# Designing a nanobody against an Alba-like protein

The target is a DNA/RNA-binding protein with an Alba-like domain, from the Dictyostelia. The binder is a nanobody, numbered sequentially along its chain.

Target sequence: MKMSNTNNNSADVTVINNTKKIKISSDVSKSLFYFSDLTARFLESEEFVDISGLGKAVSKVITTIDHLSSKNVVNVVKVHTGINSNVELVVRVSKGSGHSEYLKSMEERKSRNPTTNE

Starting nanobody: QVQLVESGGGLVQAGGSLRLSCAASGRTFSLAIVGWFRQAPGKERDIVAAIFWSGGSTYYADSVKGRFTISRDNAKNTVYLQMNSLKPEDTAVYYCNAIAQDPSGTVYWASWGQGTQVTVSS

Here is the predicted structure of the unmutated complex.
């Protein structure tokens, strides 16, 4: 896999071989809701989105997936786990039946509270 | 910390079925994701199915979709793999593993168990 030299403006997002990948780092303070909304937005234009994390970040990958799955926003289409010493999780998701409703809810929240940027 | 014990393997004819069990025990923990993996001789250990504990979402490898079903029993901290329409290429040692969480919120991998042998004869 070849890393793109494109700077995506976010420490949580990396473009690798033109694939949207949300990498949750262990020092990121953003909530699962930030990553959930970001995932839903990427699925507007991408067939698949990968959400990944190492070490302590893995718990946020899991809670993000659980949140989205509970609302049928995503389907889990692939899971990769590292077998090595570090805990690593990569989950590939696709659009679920609740995706459109989730996006509508996102836009309604931003309309009511437009000063909240994240 | 968390102990996982696989059971339910055996010898079965092609086209048959088996149900594997993965029982979790140990000191204070909660499961986050449980996966079934398999390893044939000379091959790497590959994931075949997974279940996200809280939301119940499931994942299946392409080679087993429609034939295998992962499920859970929350009361027993047990995960099952129902394997139907078994083929000789399903022959492997099957392992379960889990990402668990302690009360402090720390996530970690359980230790691998000894696995359970599944042998599918033609």
């Amino acid at each position: 896999m070849k890393m793109s030299n494109t700077n995506n403006n976010s420490a949580d997002v990396t473009v690798i071989n033109n694939t949207k990948k949300i990498k949750i780092s262990s020092d990121v303070s953003k909530s699962l809701f930030y990553f959930s909304d970001l995932t839903a937005r990427f699925l507007e234009s991408e067939e698949f989105v990968d959400i990944s994390g190492l070490g302590k970040a893995v718990s946020k990958v899991i809670t993000t997936i659980d949140h989205l799955s509970s609302k049928n926003v995503v389907n889990v289409v692939k899971v990769h786990t590292g077998i090595n010493s570090n805990v690593e999780l990569v989950v590939r998701v696709s659009k679920g039946s609740g995706h459109s409703e989730y996006l509508k809810s996102m836009e309604e929240r931003k309309s009511r509270n437009p000063t909240t940027n994240e | 910390q968390v102990q996982l014990v696989e059971s339910g393997g055996g010898l079965v004819q092609a086209g048959g079925s088996l149900r594997l069990s993965c029982a979790a025990s140990g000191r204070t923990f909660s499961l986050a994701i449980v996966g079934w993996f398999r390893q044939a001789p000379g091959k790497e250990r590959d994931i075949v199915a997974a279940i996200f504990w809280s939301g119940g979402s499931t994942y299946y490898a392409d080679s087993v979709k429609g034939r295998f079903t992962i499920s859970r029993d929350n009361a027993k901290n047990t995960v099952y793999l129902q394997m139907n329409s078994l083929k000789p290429e399903d022959t492997a040692v099957y392992y379960c593993n889990a990402i668990a969480q302690d009360p402090s919120g720390t996530v970690y991998w359980a230790s691998w168990g000894q696995g359970t042998q599944v042998t599918v004869s033609s």

The target site combines a helical face (K56, V58, S59, I62, I65, D66, S69), strand residues (V76 to V79, T81, L89, V91) and loop residues (G55, I83, V87). All structures and effects on binding here come from computation, with no experiment behind them.

At the start, the binder's CDR1 meets target I62 through A32. In CDR2, F52 lies against target I65, V76 and V91, S57 hydrogen-bonds to S69, and Y59 covers V77 to V79. Framework I47 also touches V79, while CDR3 meets V58, S59, T81 and V87.

Mutations always refer to the binder. Each mutant is built on and compared with the reference, the best design so far, which is initially the starting nanobody.

## CDR3 and CDR2 along the helix and strand

V107F, in CDR3, gives a predicted loss. The valine sits against target V58 and S59, whereas the phenylalanine mutant cannot be placed reliably on the target. A large ring may be too much for this spot on the helix.

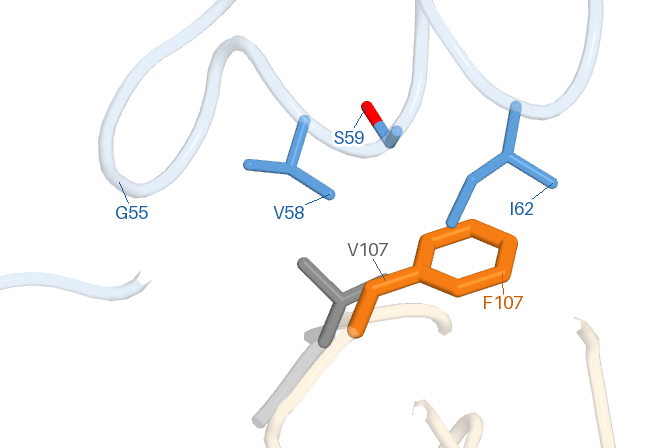
V107F beside target G55, V58, S59 and I62, with the old side chain gray, the new one orange and target residues blue. Throughout, dashed lines are the polar contacts of just the one model drawn; the description keeps to bonds found in a majority of the models.

Y59P, in CDR2, is a predicted loss. Tyrosine spreads across target V77, K78 and V79, and with proline the binding mode becomes uncertain. Proline removes the broad ring and restricts the backbone, and either could matter.

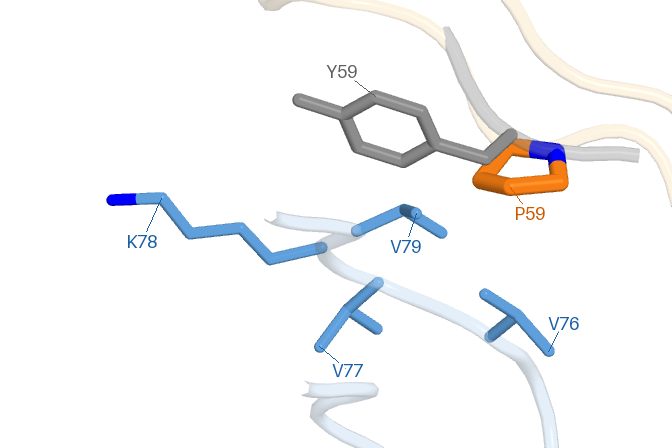
Y59P laid onto the reference pose, with target V76 to V79.

The CDR2 pair S57H/Y59Q also brings a predicted loss. It replaces both the serine bonded to target S69 and the ring covering the strand, and no dependable pose emerges. The two effects cannot be separated.

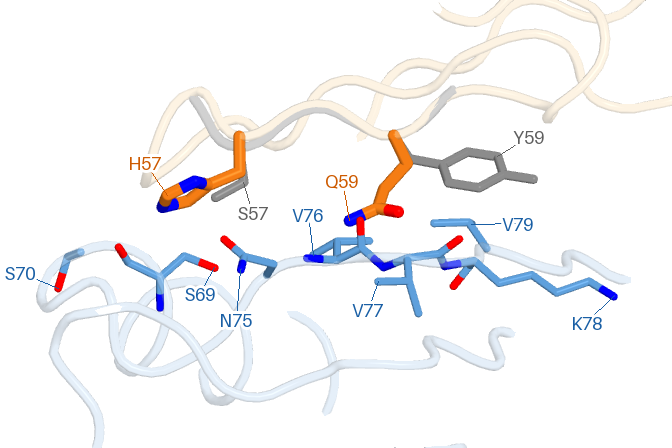
S57H/Y59Q laid onto the reference pose, with target S69, S70 and N75 to V79.

For Y59W/Y108L, the prediction is a loss. Tryptophan offers the strand a larger ring, and leucine replaces a CDR3 tyrosine that only grazes target V87. The pose is unresolved, so keeping position 59 aromatic is not enough in this combination.

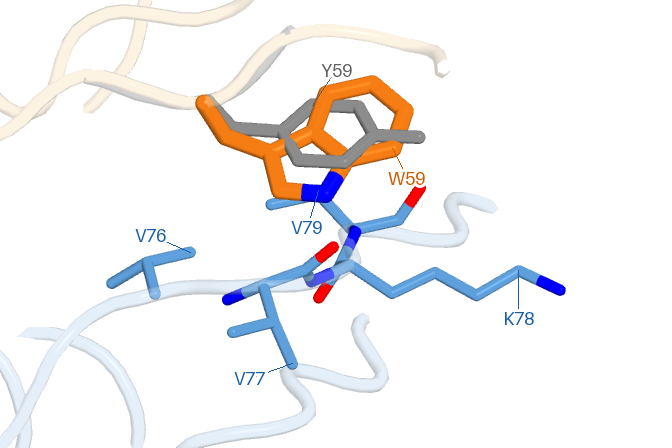
Y59W laid onto the reference pose, with target V76 to V79.

Y59L alone yields a predicted loss, again without a reliable pose. Leucine is hydrophobic but shorter than tyrosine and not flat, which suggests that target V77 to V79 needs shape as well as nonpolar surface.

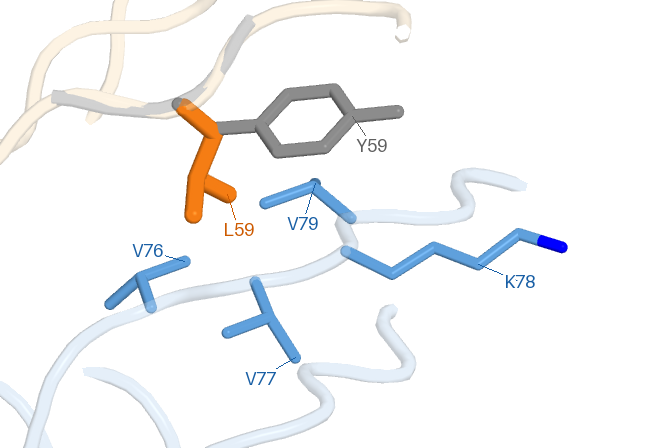
Y59L laid onto the reference pose, with target V76 to V79.

With Y59Q/Y108I comes another predicted loss. A flexible amide replaces the ring on the strand, and isoleucine replaces the tyrosine at the edge of target V87. No new contacts can be trusted, although the original ones make position 59 the likelier cause.

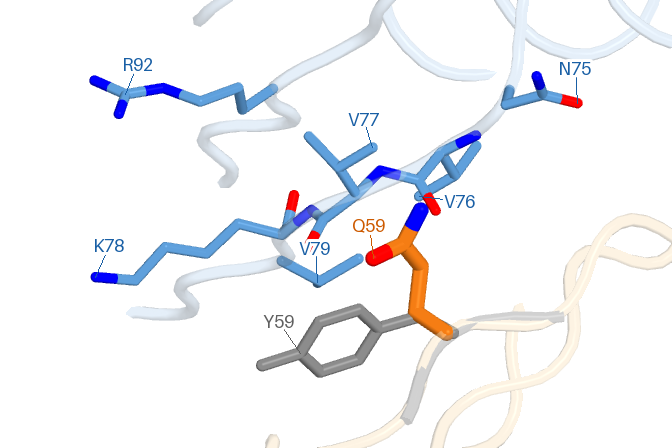
Y59Q laid onto the reference pose, with target N75 to V79 and R92.

I99V/Y108R, both in CDR3, results in a predicted loss. Valine shortens the side chain resting on target V58, and arginine brings charge near target V87. Either could disturb hydrophobic packing, but the pose is too uncertain to tell.

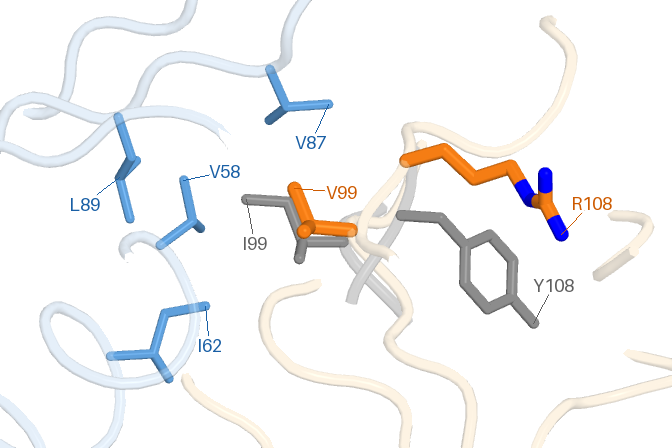
I99V/Y108R with target V58, I62, V87 and L89.

G55D/Y59F, in CDR2, registers a predicted loss and has no settled pose. Binder G55 lightly touches target D66, so aspartate may place like charges together. Phenylalanine meanwhile removes the hydroxyl from the ring on the strand. The starting design remains the reference.

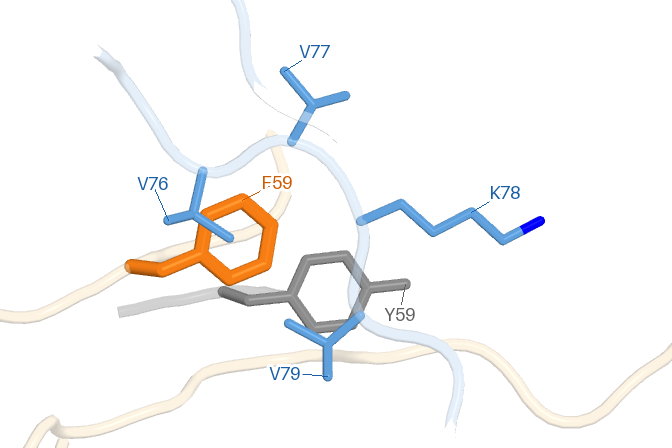
Y59F with target V76 to V79.

## CDR1 and CDR2 around target I62 and the strand

A32L, in CDR1, produces a large predicted gain. Alanine touches only target I62, while leucine reaches S59 as well, and binder V107 picks up a contact with target V87. The longer nonpolar side chain probably fills space against the helix that a methyl group leaves empty. This mutant becomes the reference.

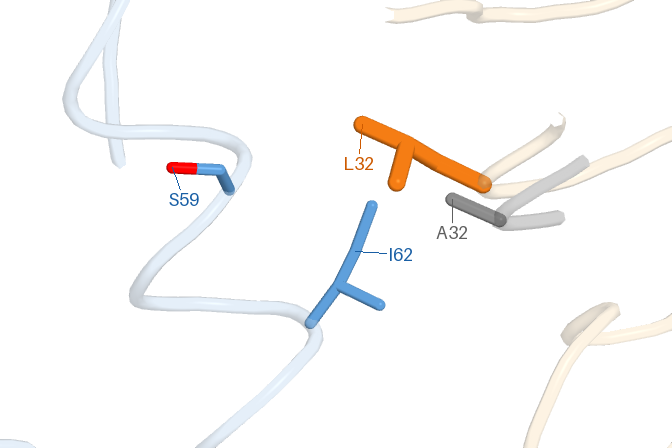
A32L with target S59 and I62.

F52Y/Y59F causes a large predicted loss. In the reference, binder F52 nestles among target I62, I65 and V91, and Y59 spans V76 to V79. The mutant effectively moves a hydroxyl from one ring to the other and has no trustworthy pose. Burying that hydroxyl among aliphatic residues could be costly, but neither mutation is tested alone.

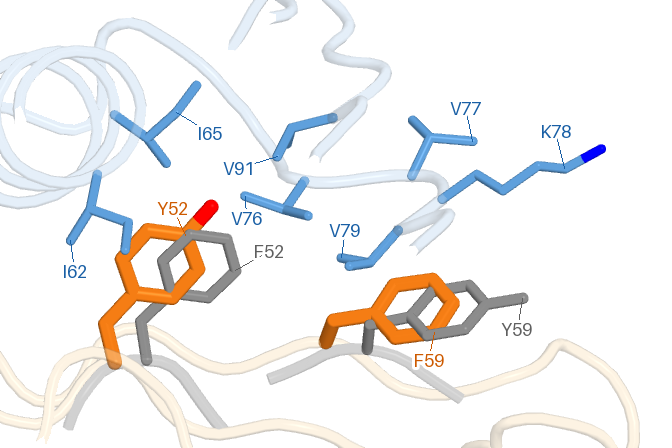
F52Y/Y59F with target I62, I65, V76 to V79 and V91.

L32Y/T58V leads to a large predicted loss. Tyrosine still contacts target S59 and I62, while CDR2 position 58 gives up its faint touch on target V76. Binder S54 gains a hydrogen bond to target D66, but binder I33 leaves I62 and W109 loses its bond to the target G82 backbone. The bulkier ring may unseat neighboring contacts, though T58V could contribute.

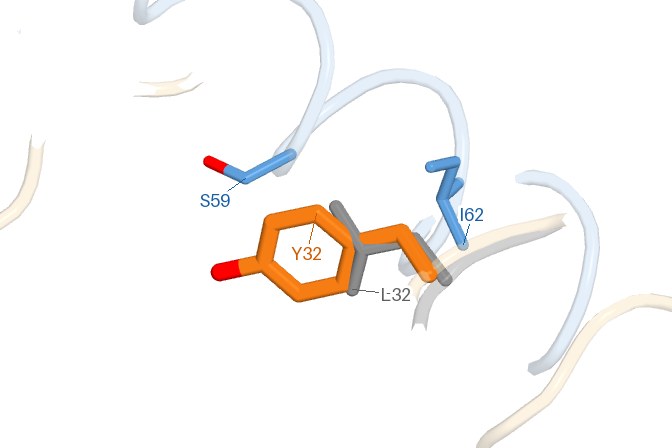
L32Y with target S59 and I62.

A large predicted loss follows I33R/S57N, whose position on the target is unclear. Arginine puts a charge where CDR1 I33 meets hydrophobic target I62, and asparagine changes the partner of target S69. Burial of the charge is a plausible, unproven cause.

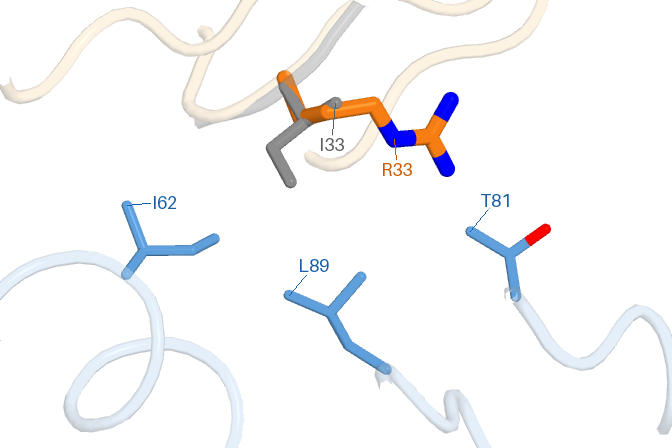
I33R laid onto the reference pose, with target I62, T81 and L89.

L32R/Y59L likewise shows a large predicted loss. Arginine abandons target S59 and I62 and merely brushes T63, while leucine keeps only V76 of the strand. Binder I99 also loses target V58 and V87, and V107 loses V87. Packing thins across all three CDRs, and the A32L design stays the reference.

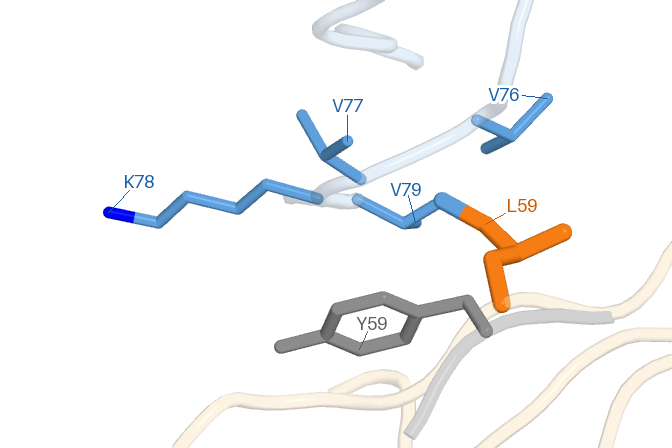
Y59L with target V76 to V79.

## CDR3 at the target loops, and the neighboring patches

V107P/W109P, in CDR3, delivers a predicted gain. Position 107 keeps target G55 and V58 and trades V87 for K56. Position 109 keeps target V87 but gives up T81 and the hydrogen bond to the G82 backbone, while binder Q101 gains one to target S59. The prolines may hold the loop in a suitable shape, although neither can be credited alone. Both pass into the new reference.

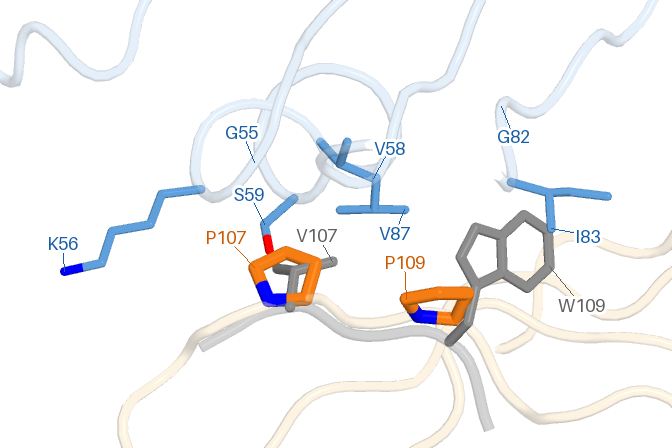
V107P/W109P with target G55, K56, V58, S59, G82, I83 and V87.

Y59I carries a large predicted loss. Isoleucine retains only target V76 of the stretch that tyrosine covers, and the nanobody shifts. Binder F52 leaves target V76 and V91 for D66, and S57 loses its bond to S69. Framework F37 now meets target V79 and E44 forms a salt bridge with target K78, but these evidently do not compensate. The tyrosine seems to help position the whole binder.

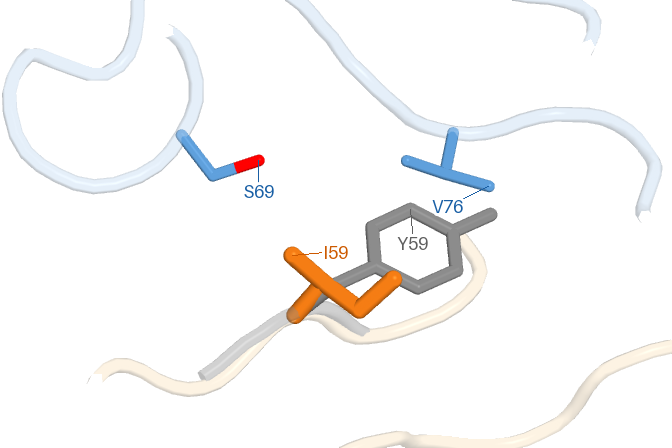
Y59I with target S69 and V76, the reference binder laid onto the new pose.

For L32F/P109F, the model predicts a large loss. Both rings touch more of the target: F32 adds S59 to I62, and F109 adds T81, G82 and I83 to V87. Binder Q101 loses its bond to target S59, but the contacts otherwise do little to explain the result. Wider contact need not mean better fit.

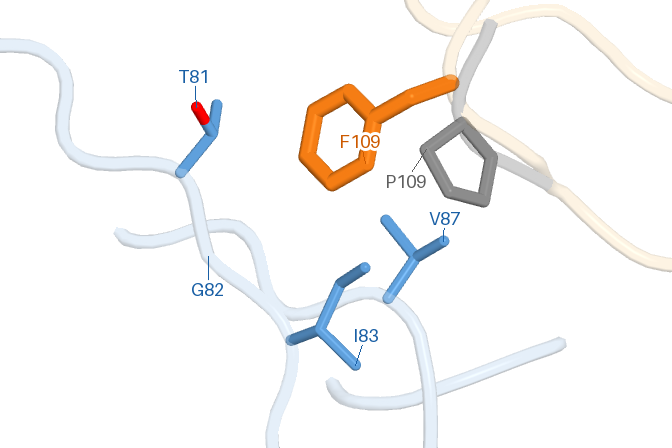
P109F with target T81, G82, I83 and V87.

## The helix around target D66 and its surroundings

I33L/G55S earns a predicted gain. In CDR1, position 33 moves its contact from target I62 to L89. In CDR2, a glancing glycine becomes a serine that rests against target D66 and hydrogen-bonds to it through both backbone and side chain. Binder P107 loses its contact with target G55. A small hydroxyl donor suits an aspartate, and leucine suits the hydrophobic strand, but their shares are unknown. The reference now includes both.

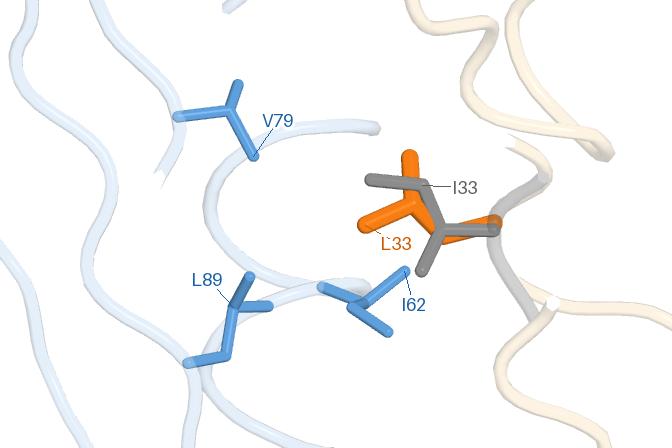
I33L with target I62, V79 and L89.

S55G/P107T incurs a large predicted loss. Glycine keeps only the backbone bond to target D66. Threonine bonds to the target G55 backbone and still touches S59, but gives up K56 and V58, while binder L32 regains S59. The new contacts apparently cannot replace what serine and proline together provide.

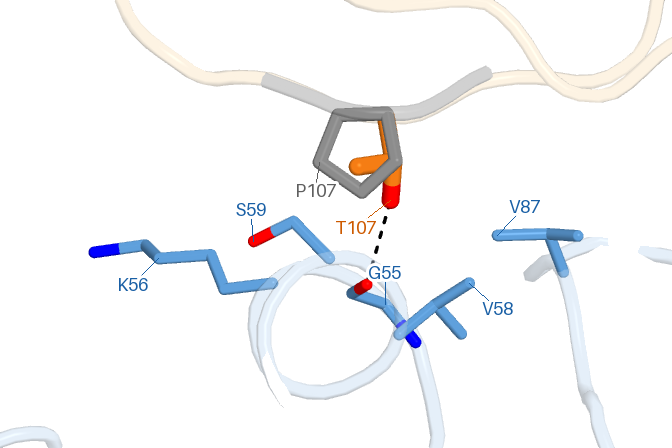
P107T with target G55, K56, V58, S59 and V87.

S55N on its own gives a large predicted loss. Asparagine still lies against target D66, but a hydrogen bond to that residue's backbone replaces serine's bonding pattern. Binder P107 regains target G55. This single change suggests that position 55 depends on serine's size and geometry, and that polarity alone is insufficient.

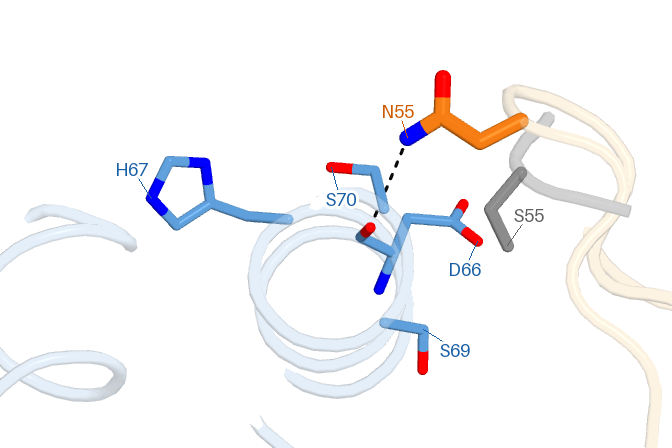
S55N with target D66, H67, S69 and S70.

## What this target wants from a binder

The best design carries A32L/I33L/G55S/V107P/W109P. It shows a large predicted gain over the start and has a confidently modelled interface.

Final nanobody: QVQLVESGGGLVQAGGSLRLSCAASGRTFSLLLVGWFRQAPGKERDIVAAIFWSSGSTYYADSVKGRFTISRDNAKNTVYLQMNSLKPEDTAVYYCNAIAQDPSGTPYPASWGQGTQVTVSS

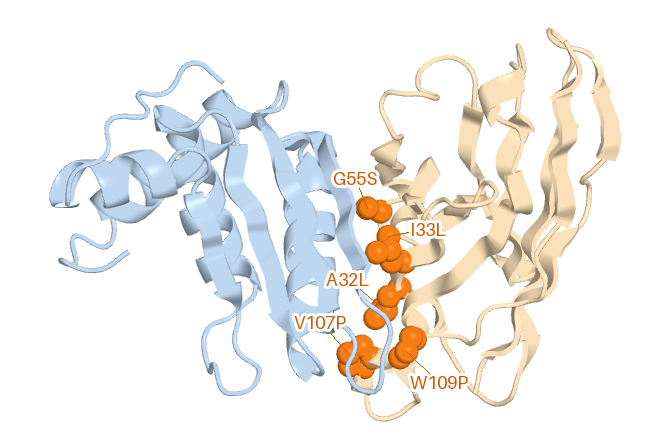
The whole final complex, with the target pale blue, the binder pale orange and side chains that differ from the start as orange spheres.

The predictions favor a hydrophobic center with medium-sized aliphatic side chains: binder L32 against target I62, L33 against L89, and I99 among V58, I62, V87 and L89. A32L has the clearest support, since it gives a large predicted gain by itself.

In CDR2, they favor keeping F52 in the patch formed by target I62, I65, V76, V79 and V91, and Y59 across V76 to V79. Every mutant that replaces this tyrosine shows a predicted loss. Binder position 55 does best with a small serine hydrogen-bonded to target D66.

In CDR3, they favor the proline pair, with P107 against target K56, V58 and S59, and P109 against I83 and V87. The framework completes the interface, with F37 at target T81, I47 at V79 and W112 at I83.

The predictions argue against proline or aliphatic residues at binder position 59, asparagine at 55 and phenylalanine at 107. With less certainty, because the evidence comes from double mutants, they also disfavor aromatic rings at 32, arginine at 32 or 33, tyrosine at 52 and aspartate facing target D66.